Designing a nanobody against a mycobacterial SnoaL-like protein

A lone tryptophan sat on a beta strand of the target site, a few residues before a pair of glycines, with a polar helix nearby. The target was a SnoaL-like domain-containing protein from Mycobacteriaceae, and the binder was a nanobody. All structures and outcomes here were computed, so they are plausible predictions that no measurement has confirmed.

The target sequence was: MAFDPGAVARAFSEHRFDEALDHLAADVKWTIVGGMVLEGADAVRRTCRDTLESLKGTSVEFDRRVTAGGADVVAVDTVARYVRPDGVTAVASCAIYEFADDKIAAITSYAVEVDPADPGAQPPPHM

The starting nanobody was: EVQLVESGGGLVQPGRSLTLSCAASGFTYREAMMGWYRQAPGKQRELVAAIFLVIIYKADSVKGRFTISRDNAKNSIYLQMNSLRPEDTALYYCARRKSPTLREKDLYWGQGTQVTVSS

Here is the predicted structure of the unmutated complex.
Amino acid sequence: MAFDPGAVARAFSEHRFDEALDHLAADVKWTIVGGMVLEGADAVRRTCRDTLESLKGTSVEFDRRVTAGGADVVAVDTVARYVRPDGVTAVASCAIYEFADDKIAAITSYAVEVDPADPGAQPPPHM
Amino acid sequence: EVQLVESGGGLVQPGRSLTLSCAASGFTYREAMMGWYRQAPGKQRELVAAIFLVIIYKADSVKGRFTISRDNAKNSIYLQMNSLRPEDTALYYCARRKSPTLREKDLYWGQGTQVTVSS
Repeated sequence: MAFDPGAVARAFSEHRFDEALDHLAADVKWTIVGGMVLEGADAVRRTCRDTLESLKGTSVEFDRRVTAGGADVVAVDTVARYVRPDGVTAVASCAIYEFADDKIAAITSYAVEVDPADPGAQPPPHM
Repeated sequence: EVQLVESGGGLVQPGRSLTLSCAASGFTYREAMMGWYRQAPGKQRELVAAIFLVIIYKADSVKGRFTISRDNAKNSIYLQMNSLRPEDTALYYCARRKSPTLREKDLYWGQGTQVTVSS
């Protein structure tokens, strides 16, 4: 069947990394805005695995999942709640996936912590 | 104006644990990567662990032994270092991204806290 960029992008954004990591270009670049730039498939895979390890004991609940785009570029907009025994963190994220030759060539992601009680309507209180 | 203050370093025996703390102040952008770097004598400074929101990076050499965490209310990050080895001996620096820009040299640095693992 044909390659499905949307499914791969959604899998990556939803931390289902085993469904996405085989689709990374060898020279993929993941730009985490405000964080770091990861270059190469090995760096991206390692960071994904470290993130999953840190989420042990955390229930991840996606309150919003929107995918837009076409064959060459996909955007995935999510709002997720990370539920731990000691509290809840809510994160609103948007990631842009650029595809070439049926592989992820670049990822640019933006993320911000939001109010877990109202994750879709956060005013910027002190910025 | 941005200041990063590390604490918690010391001299410990192999197999013991330490917790490093880094308190940040003076910043105007809250969602920035913070991390721990270390520099052993005669070596280049290397990234040990970093945290940005839920995203975690750890160097292979510390995987399974070190845990990074963040307390946004206290503007602090922590490095829990378990099963310490002599090769973990280094000056440990806290670092924070200056702004949402992704330029390679855009980090603030603390003064460092020494960790020495020796019998």

Residues were numbered sequentially along each chain, with no antibody numbering scheme. At the start, the binder's second recognition loop, CDR2, supplied much of the interface through residues 52 to 58, which touched both the target's strands and its helix. Binder Met33 in CDR1 and Arg97 in CDR3 hydrogen-bonded to the target's glycines, Gly34 and Gly35. A script made each candidate from the best design so far, the working design.

The first candidate carried p.Leu53Ile in CDR2, and computed binding went up. Leucine had rested against target Ala111, whereas isoleucine also reached Val91 and Glu113. The two side chains are isomers, so moving the branch closer to the backbone probably improved the fit against these strands. The change was kept.

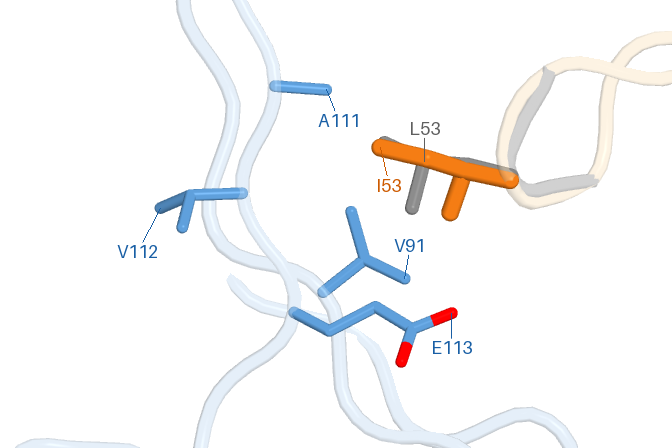
The p.Leu53Ile change, with the old side chain in gray, the new one in orange, and target Val91, Ala111, Val112 and Glu113 in blue. Throughout, dashed lines are the polar contacts of just the one model drawn; the text follows the consensus of the predictions, so the two can differ.

Farther along CDR2, p.Ile56Phe scored below the working design. Phenylalanine preserved the backbone hydrogen bond to target Thr51 and still touched Thr51 and Ser54, but lost Asp50. Elsewhere, binder Arg97 came away from target Gly34. The rigid ring may have sat less comfortably along the helix.

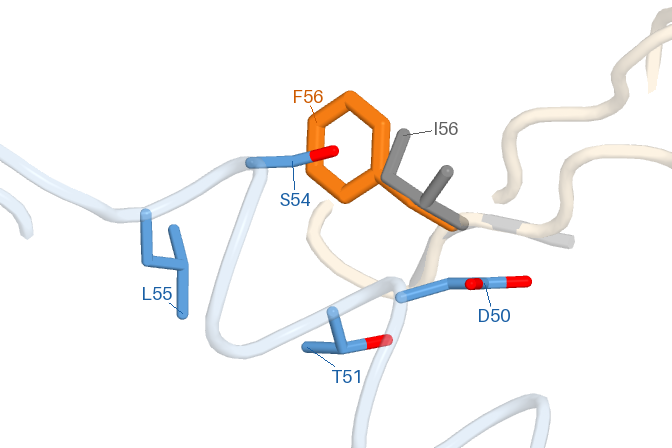
The p.Ile56Phe change beside target Asp50, Thr51, Ser54 and Leu55.

With p.Ile56Gly and p.Tyr57His together, computed binding went down. Glycine kept the backbone bond to target Thr51 but had no side chain to lay against the helix. Histidine exchanged the tyrosine's contact with target Met36 for a hydrogen bond to Thr47, and binder Asp71 came near the similarly charged target Asp86. Lost packing was a plausible cause, though neither change was tested alone.

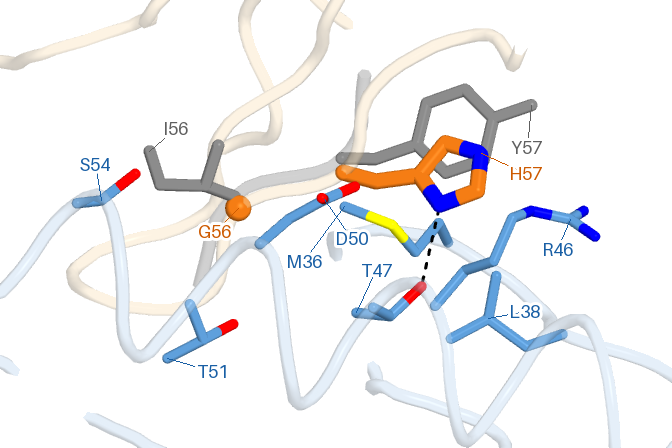
The p.Ile56Gly and p.Tyr57His changes among target residues including Met36, Thr47, Asp50 and Thr51.

The candidate with p.Ile53Lys scored far below the working design. Lysine held on to target Ala111 but lost Val91 and Glu113, and binder Glu31 lost its contacts with target Val112 and Glu113. You might have expected the positive charge to pair with Glu113, yet no salt bridge appeared. The charge probably lay against a largely nonpolar patch without compensation.

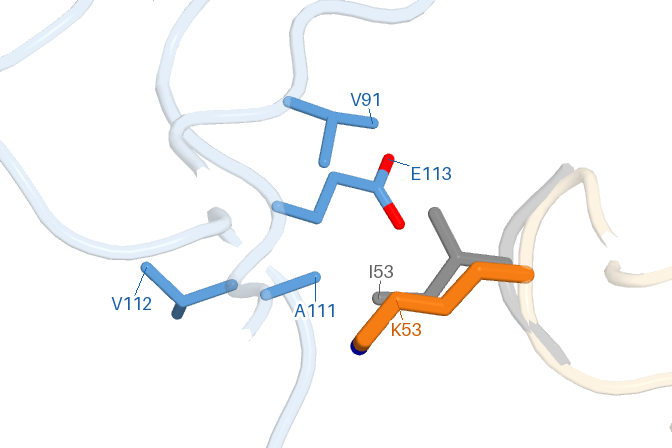
The p.Ile53Lys change beside target Val91, Ala111, Val112 and Glu113.

One position along, p.Val54Ile sent computed binding up. Both valine and isoleucine leaned on target Tyr82, so no new partner accounted for the gain. Perhaps the extra carbon covered the aromatic ring more fully while preserving the branched shape. The working design now carried both Ile53 and Ile54.

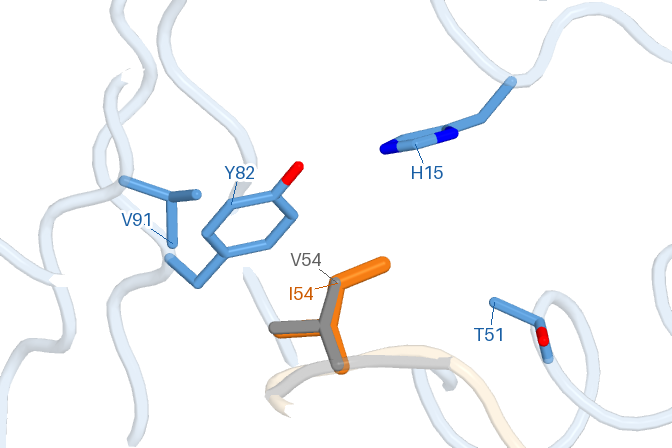
The p.Val54Ile change with target His15, Thr51, Tyr82 and Val91.

Next came p.Lys58Tyr in CDR2 with p.Glu104Tyr in CDR3, and the pair scored below the working design. Binder Tyr58 retained the contacts with target Asp50 and added a backbone hydrogen bond to Arg46, but binder Ile56 slipped off Asp50. Position 104 had no lasting target contact in either form. Removing a positive charge near an aspartate may have hurt, although the two effects could not be separated.

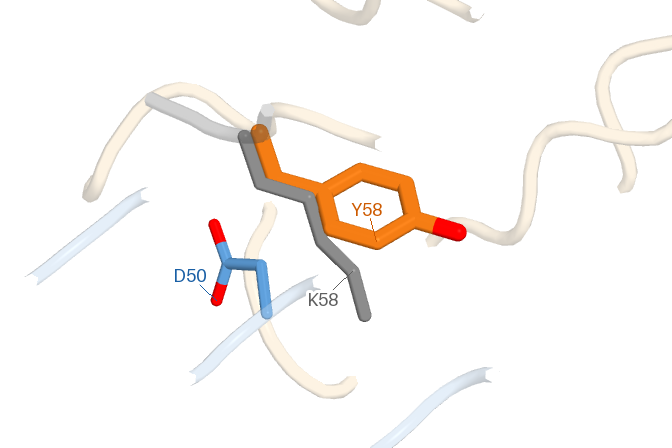
The p.Lys58Tyr change next to target Asp50.

Combining p.Ile54Arg with the CDR3 change p.Thr101Ile brought computed binding down sharply. Arginine still lay against target Tyr82 and added a hydrogen bond to Thr89, while binder Ile53 lost target Glu113. Position 101 made no stable contact before or after. Suspicion therefore fell on the long, charged arginine, without proof.

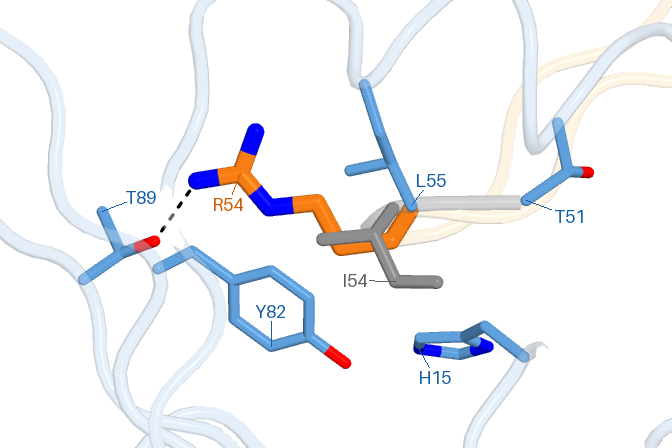
The p.Ile54Arg change with target His15, Thr51, Leu55, Tyr82 and Thr89.

The CDR2 change p.Ile55Gln scored below the working design. Isoleucine had touched the target's tryptophan, Trp30, along with Ile32, and glutamine touched the same residues. Binder Ile53 again lost target Glu113. An amide gives up favorable bonds to water when it meets hydrophobic side chains, which could explain why the same neighbors were worth less.

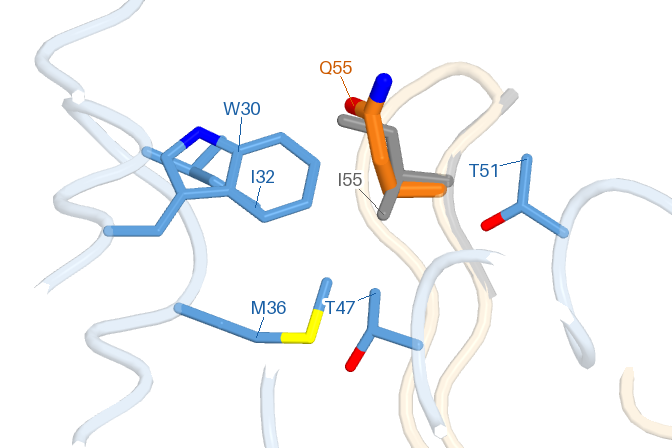
The p.Ile55Gln change among target Trp30, Ile32, Met36, Thr47 and Thr51.

In CDR1, p.Glu31Lys and p.Met33Val were made together, and computed binding went down steeply. Lysine replaced a repulsion from target Glu113 with a salt bridge, but gave up the contact with Val112 and the hydrogen bond to the Glu113 backbone. The new valine touched target Gly35 and Met36, yet lacked methionine's backbone-to-backbone bond with Gly34. Those losses may have outweighed the better charge pairing, with each change's share unknown.

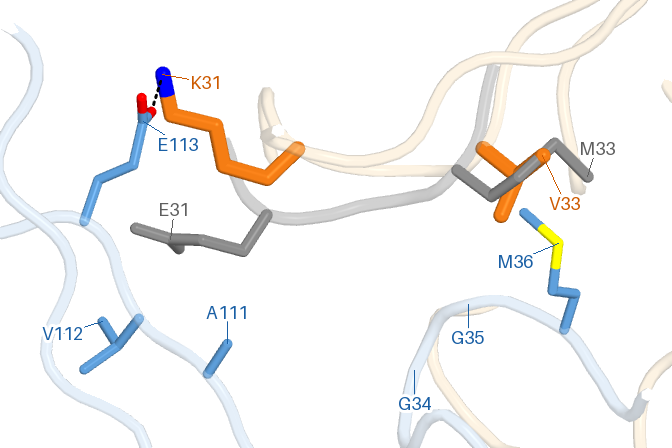
The p.Glu31Lys and p.Met33Val changes with target Gly34 to Met36 and Ala111 to Glu113.

A candidate bearing p.Ile54Val and p.Ile55Ser scored far below the working design. Valine still met target Tyr82, though it undid an earlier gain. Serine lost target Trp30 and only grazed Ile32 and Thr51. Shrinking two adjacent side chains probably removed too much hydrophobic surface from CDR2.

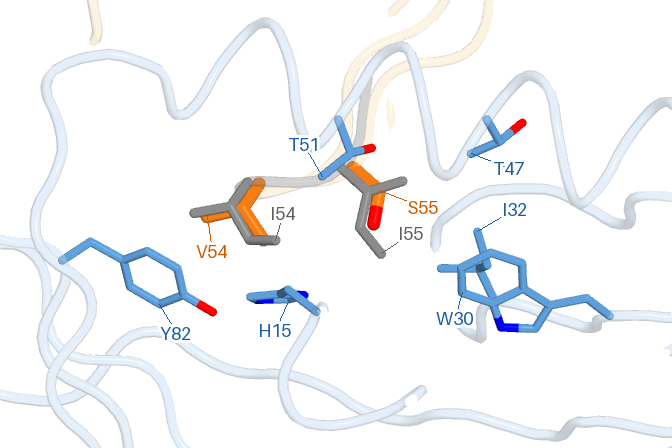
The p.Ile54Val and p.Ile55Ser changes among target residues including Trp30, Ile32, Thr51 and Tyr82.

With p.Ile53Asn, computed binding went down a long way. Asparagine kept target Val91 but lost Ala111 and Glu113, and binder Ile55 parted from target Ile32. New contacts elsewhere, including a backbone bond between binder Pro100 and target Gly34, did not compensate. Like lysine, asparagine seemed too polar for this spot.

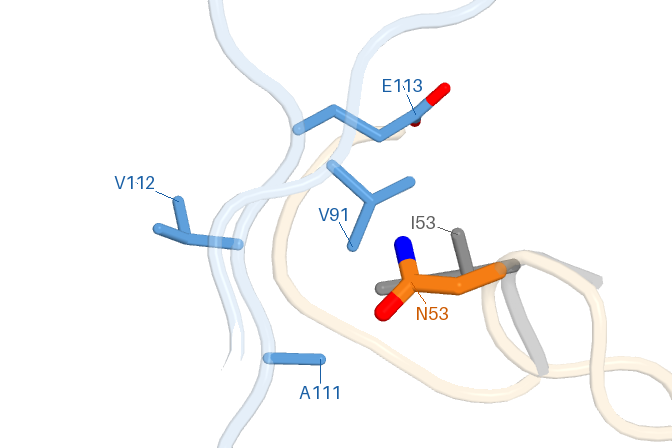
The p.Ile53Asn change beside target Val91, Ala111, Val112 and Glu113.

At the same position, p.Ile53Met scored below the working design. Methionine kept all of isoleucine's partners and added target Val112, although binder Ile55 again lost target Ile32. Its nonpolar character may explain why it cost less than the polar replacements, while its flexibility may have made it harder to hold in place than isoleucine.

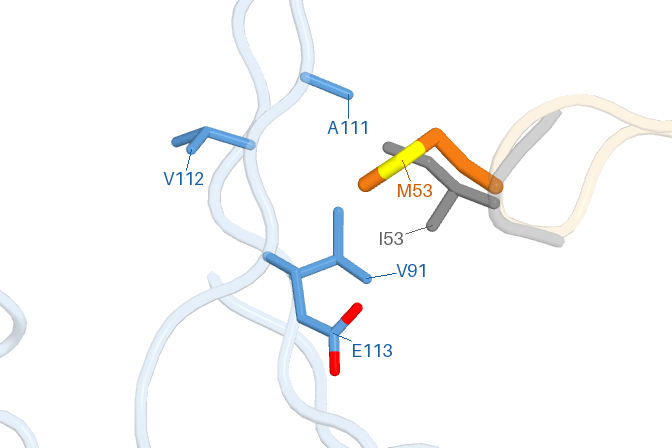
The p.Ile53Met change with target Val91, Ala111, Val112 and Glu113.

Then p.Ile54Phe drove computed binding far down. The ring reached beyond target Tyr82 to Leu55, Thr89 and Val91, while binder Ile53 lost target Glu113. These contacts alone did not explain so large a drop. One possibility was that the bulky ring crowded the site and disturbed the seating of the loop.

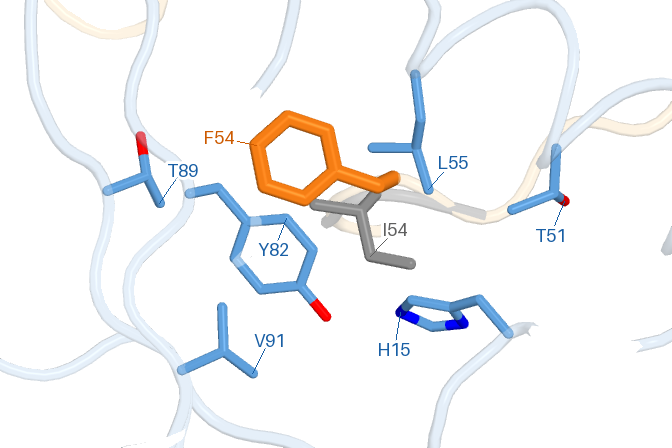
The p.Ile54Phe change among target residues including Leu55, Tyr82, Thr89 and Val91.

Pairing p.Ile56Thr with p.Leu102Arg left computed binding about level. Threonine gave up isoleucine's packing along the helix, but kept the backbone bond to target Thr51 and gained a hydrogen bond to the Asp50 backbone. In CDR3, arginine lost the leucine's contact with target Val33. A polar bond may have made up for lost packing, and the working design stayed as it was.

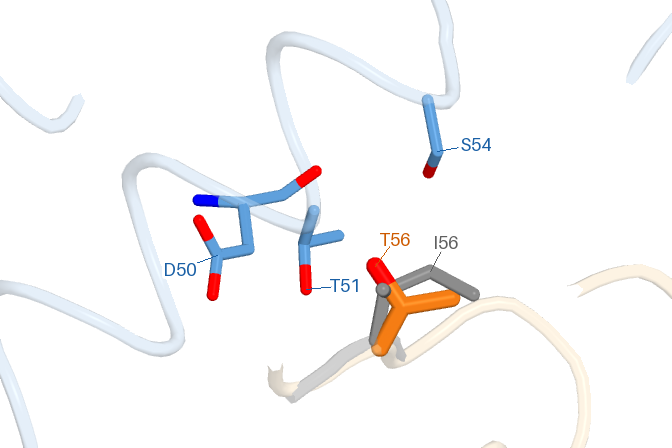
The p.Ile56Thr change beside target Asp50, Thr51 and Ser54.

The candidate with p.Tyr57Gln and p.Arg103Gly scored above the working design. Tyrosine had by now been touching target Met36 and hydrogen-bonding to Arg46, whereas glutamine lay against Met36 and Thr47. In CDR3, arginine had lacked a steady partner, and glycine just brushed target Val37. Binder Phe52 and Ile55 both gained contact with target Met36, though some packing at binder positions 53 and 58 was lost. The smaller side chains may have let the binder settle around Met36. Neither change could be credited alone, and both were carried forward.

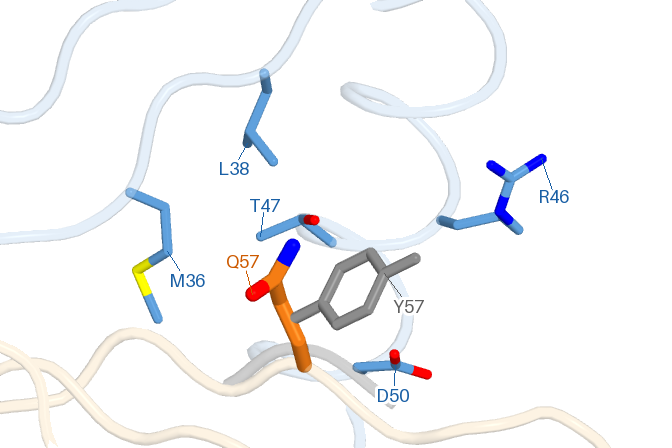
The p.Tyr57Gln change with target Met36, Leu38, Arg46, Thr47 and Asp50.

After p.Ile54Asn, computed binding went down heavily. Asparagine stayed against target Tyr82 and even hydrogen-bonded to it. However, binder Glu31, Phe52 and Gln57 lost their respective contacts with target Val112, Met36 and Thr47. A polar bond was apparently a poor substitute for a compact hydrophobic side chain here.

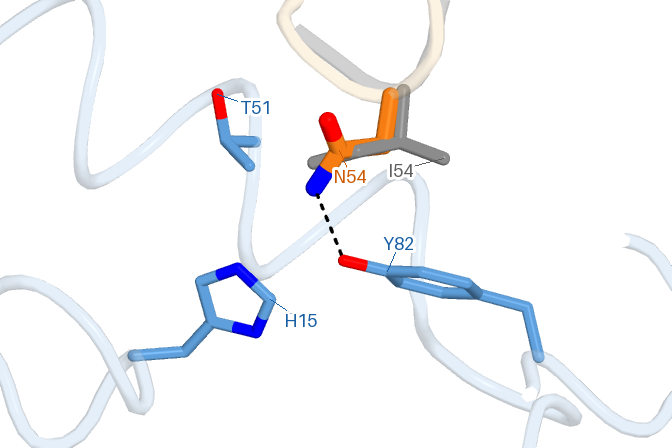
The p.Ile54Asn change beside target His15, Thr51 and Tyr82.

The change p.Ile55Lys scored far below the working design. Isoleucine had been resting on target Met36, but the model could not place the lysine variant reliably, so its contacts were unknown. A charge in this hydrophobic neighborhood was a plausible cause, in keeping with the glutamine and serine candidates.

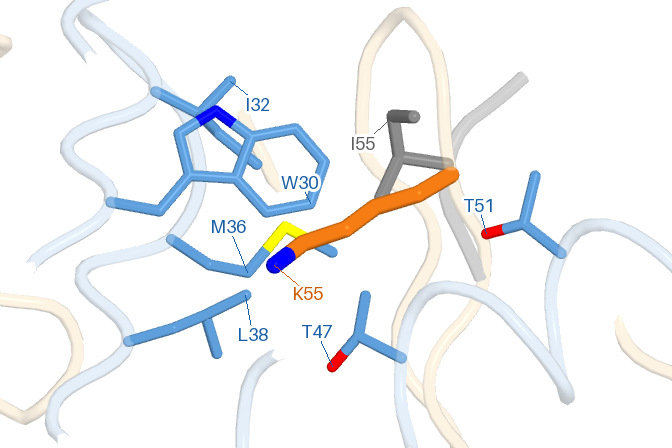
The p.Ile55Lys variant laid onto the earlier design's pose, with target residues including Trp30, Ile32, Met36 and Leu38.

In CDR3, p.Leu102His scored about the same as the working design and was not adopted. Leucine had only skimmed target Thr31 and Val37, and histidine found no consistent partner. Meanwhile, binder Pro100 and Glu104 picked up contacts with target Gly34 and Val37, respectively. As with arginine, the side chain at position 102 seemed to matter little.

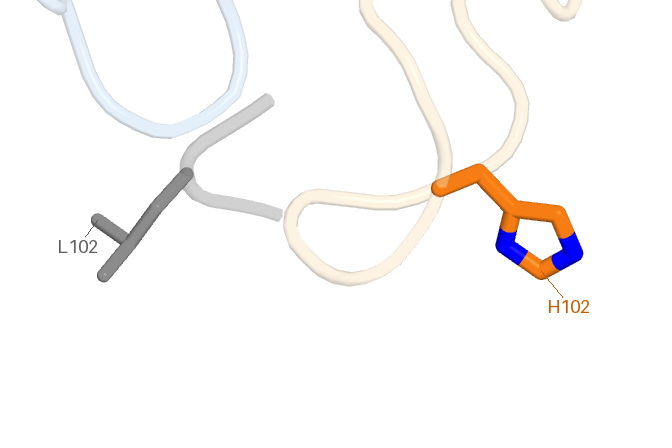
The p.Leu102His change, with the old binder laid onto the new pose and no target residue near enough to be drawn.

The best design overall thus carried p.Leu53Ile, p.Val54Ile, p.Tyr57Gln and p.Arg103Gly. It scored far above the starting nanobody, and its interface was predicted with confidence.

Its sequence was: EVQLVESGGGLVQPGRSLTLSCAASGFTYREAMMGWYRQAPGKQRELVAAIFIIIIQKADSVKGRFTISRDNAKNSIYLQMNSLRPEDTALYYCARRKSPTLGEKDLYWGQGTQVTVSS

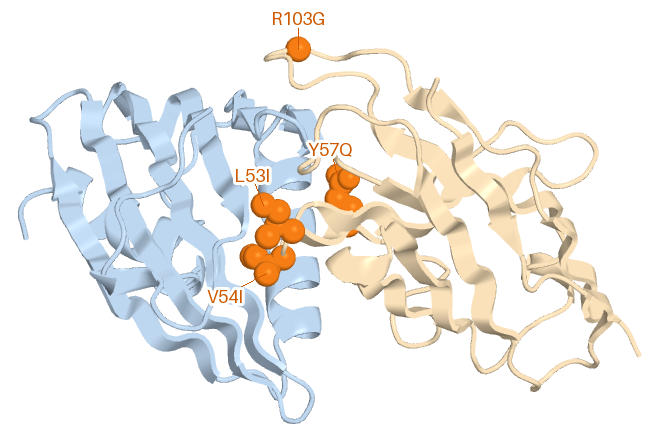
The whole final complex, with the target in pale blue, the binder in pale orange, and side chains that differ from the start as orange spheres.

So what did this target want from a binder? The predictions favored a CDR2 with medium-sized, branched, hydrophobic side chains at its center. Binder Ile53 lay against target Val91, Ala111 and Val112, binder Ile54 against target Tyr82, and binder Ile55 against target Met36, near the tryptophan. Binder Phe52 and Gln57 also gathered around Met36, although glutamine was favored only in the company of binder Gly103.

Around that center, the favored design kept hydrogen bonds involving the backbone, from binder Met33 and Arg97 to the target's glycine pair, and from binder Ile56 and Lys58 to its helix. Framework Lys63 and Arg70 added salt bridges to target Asp50 and Glu113. Binder position 56 appeared to accept a small branched side chain, whether isoleucine or threonine, and position 102 looked tolerant.

The predictions argued against polar or charged side chains at binder positions 53 to 55, and against phenylalanine at 54 or 56. They also gave little reason to chase an extra hydrogen bond or salt bridge if it came at the expense of that hydrophobic center or the existing backbone bonds.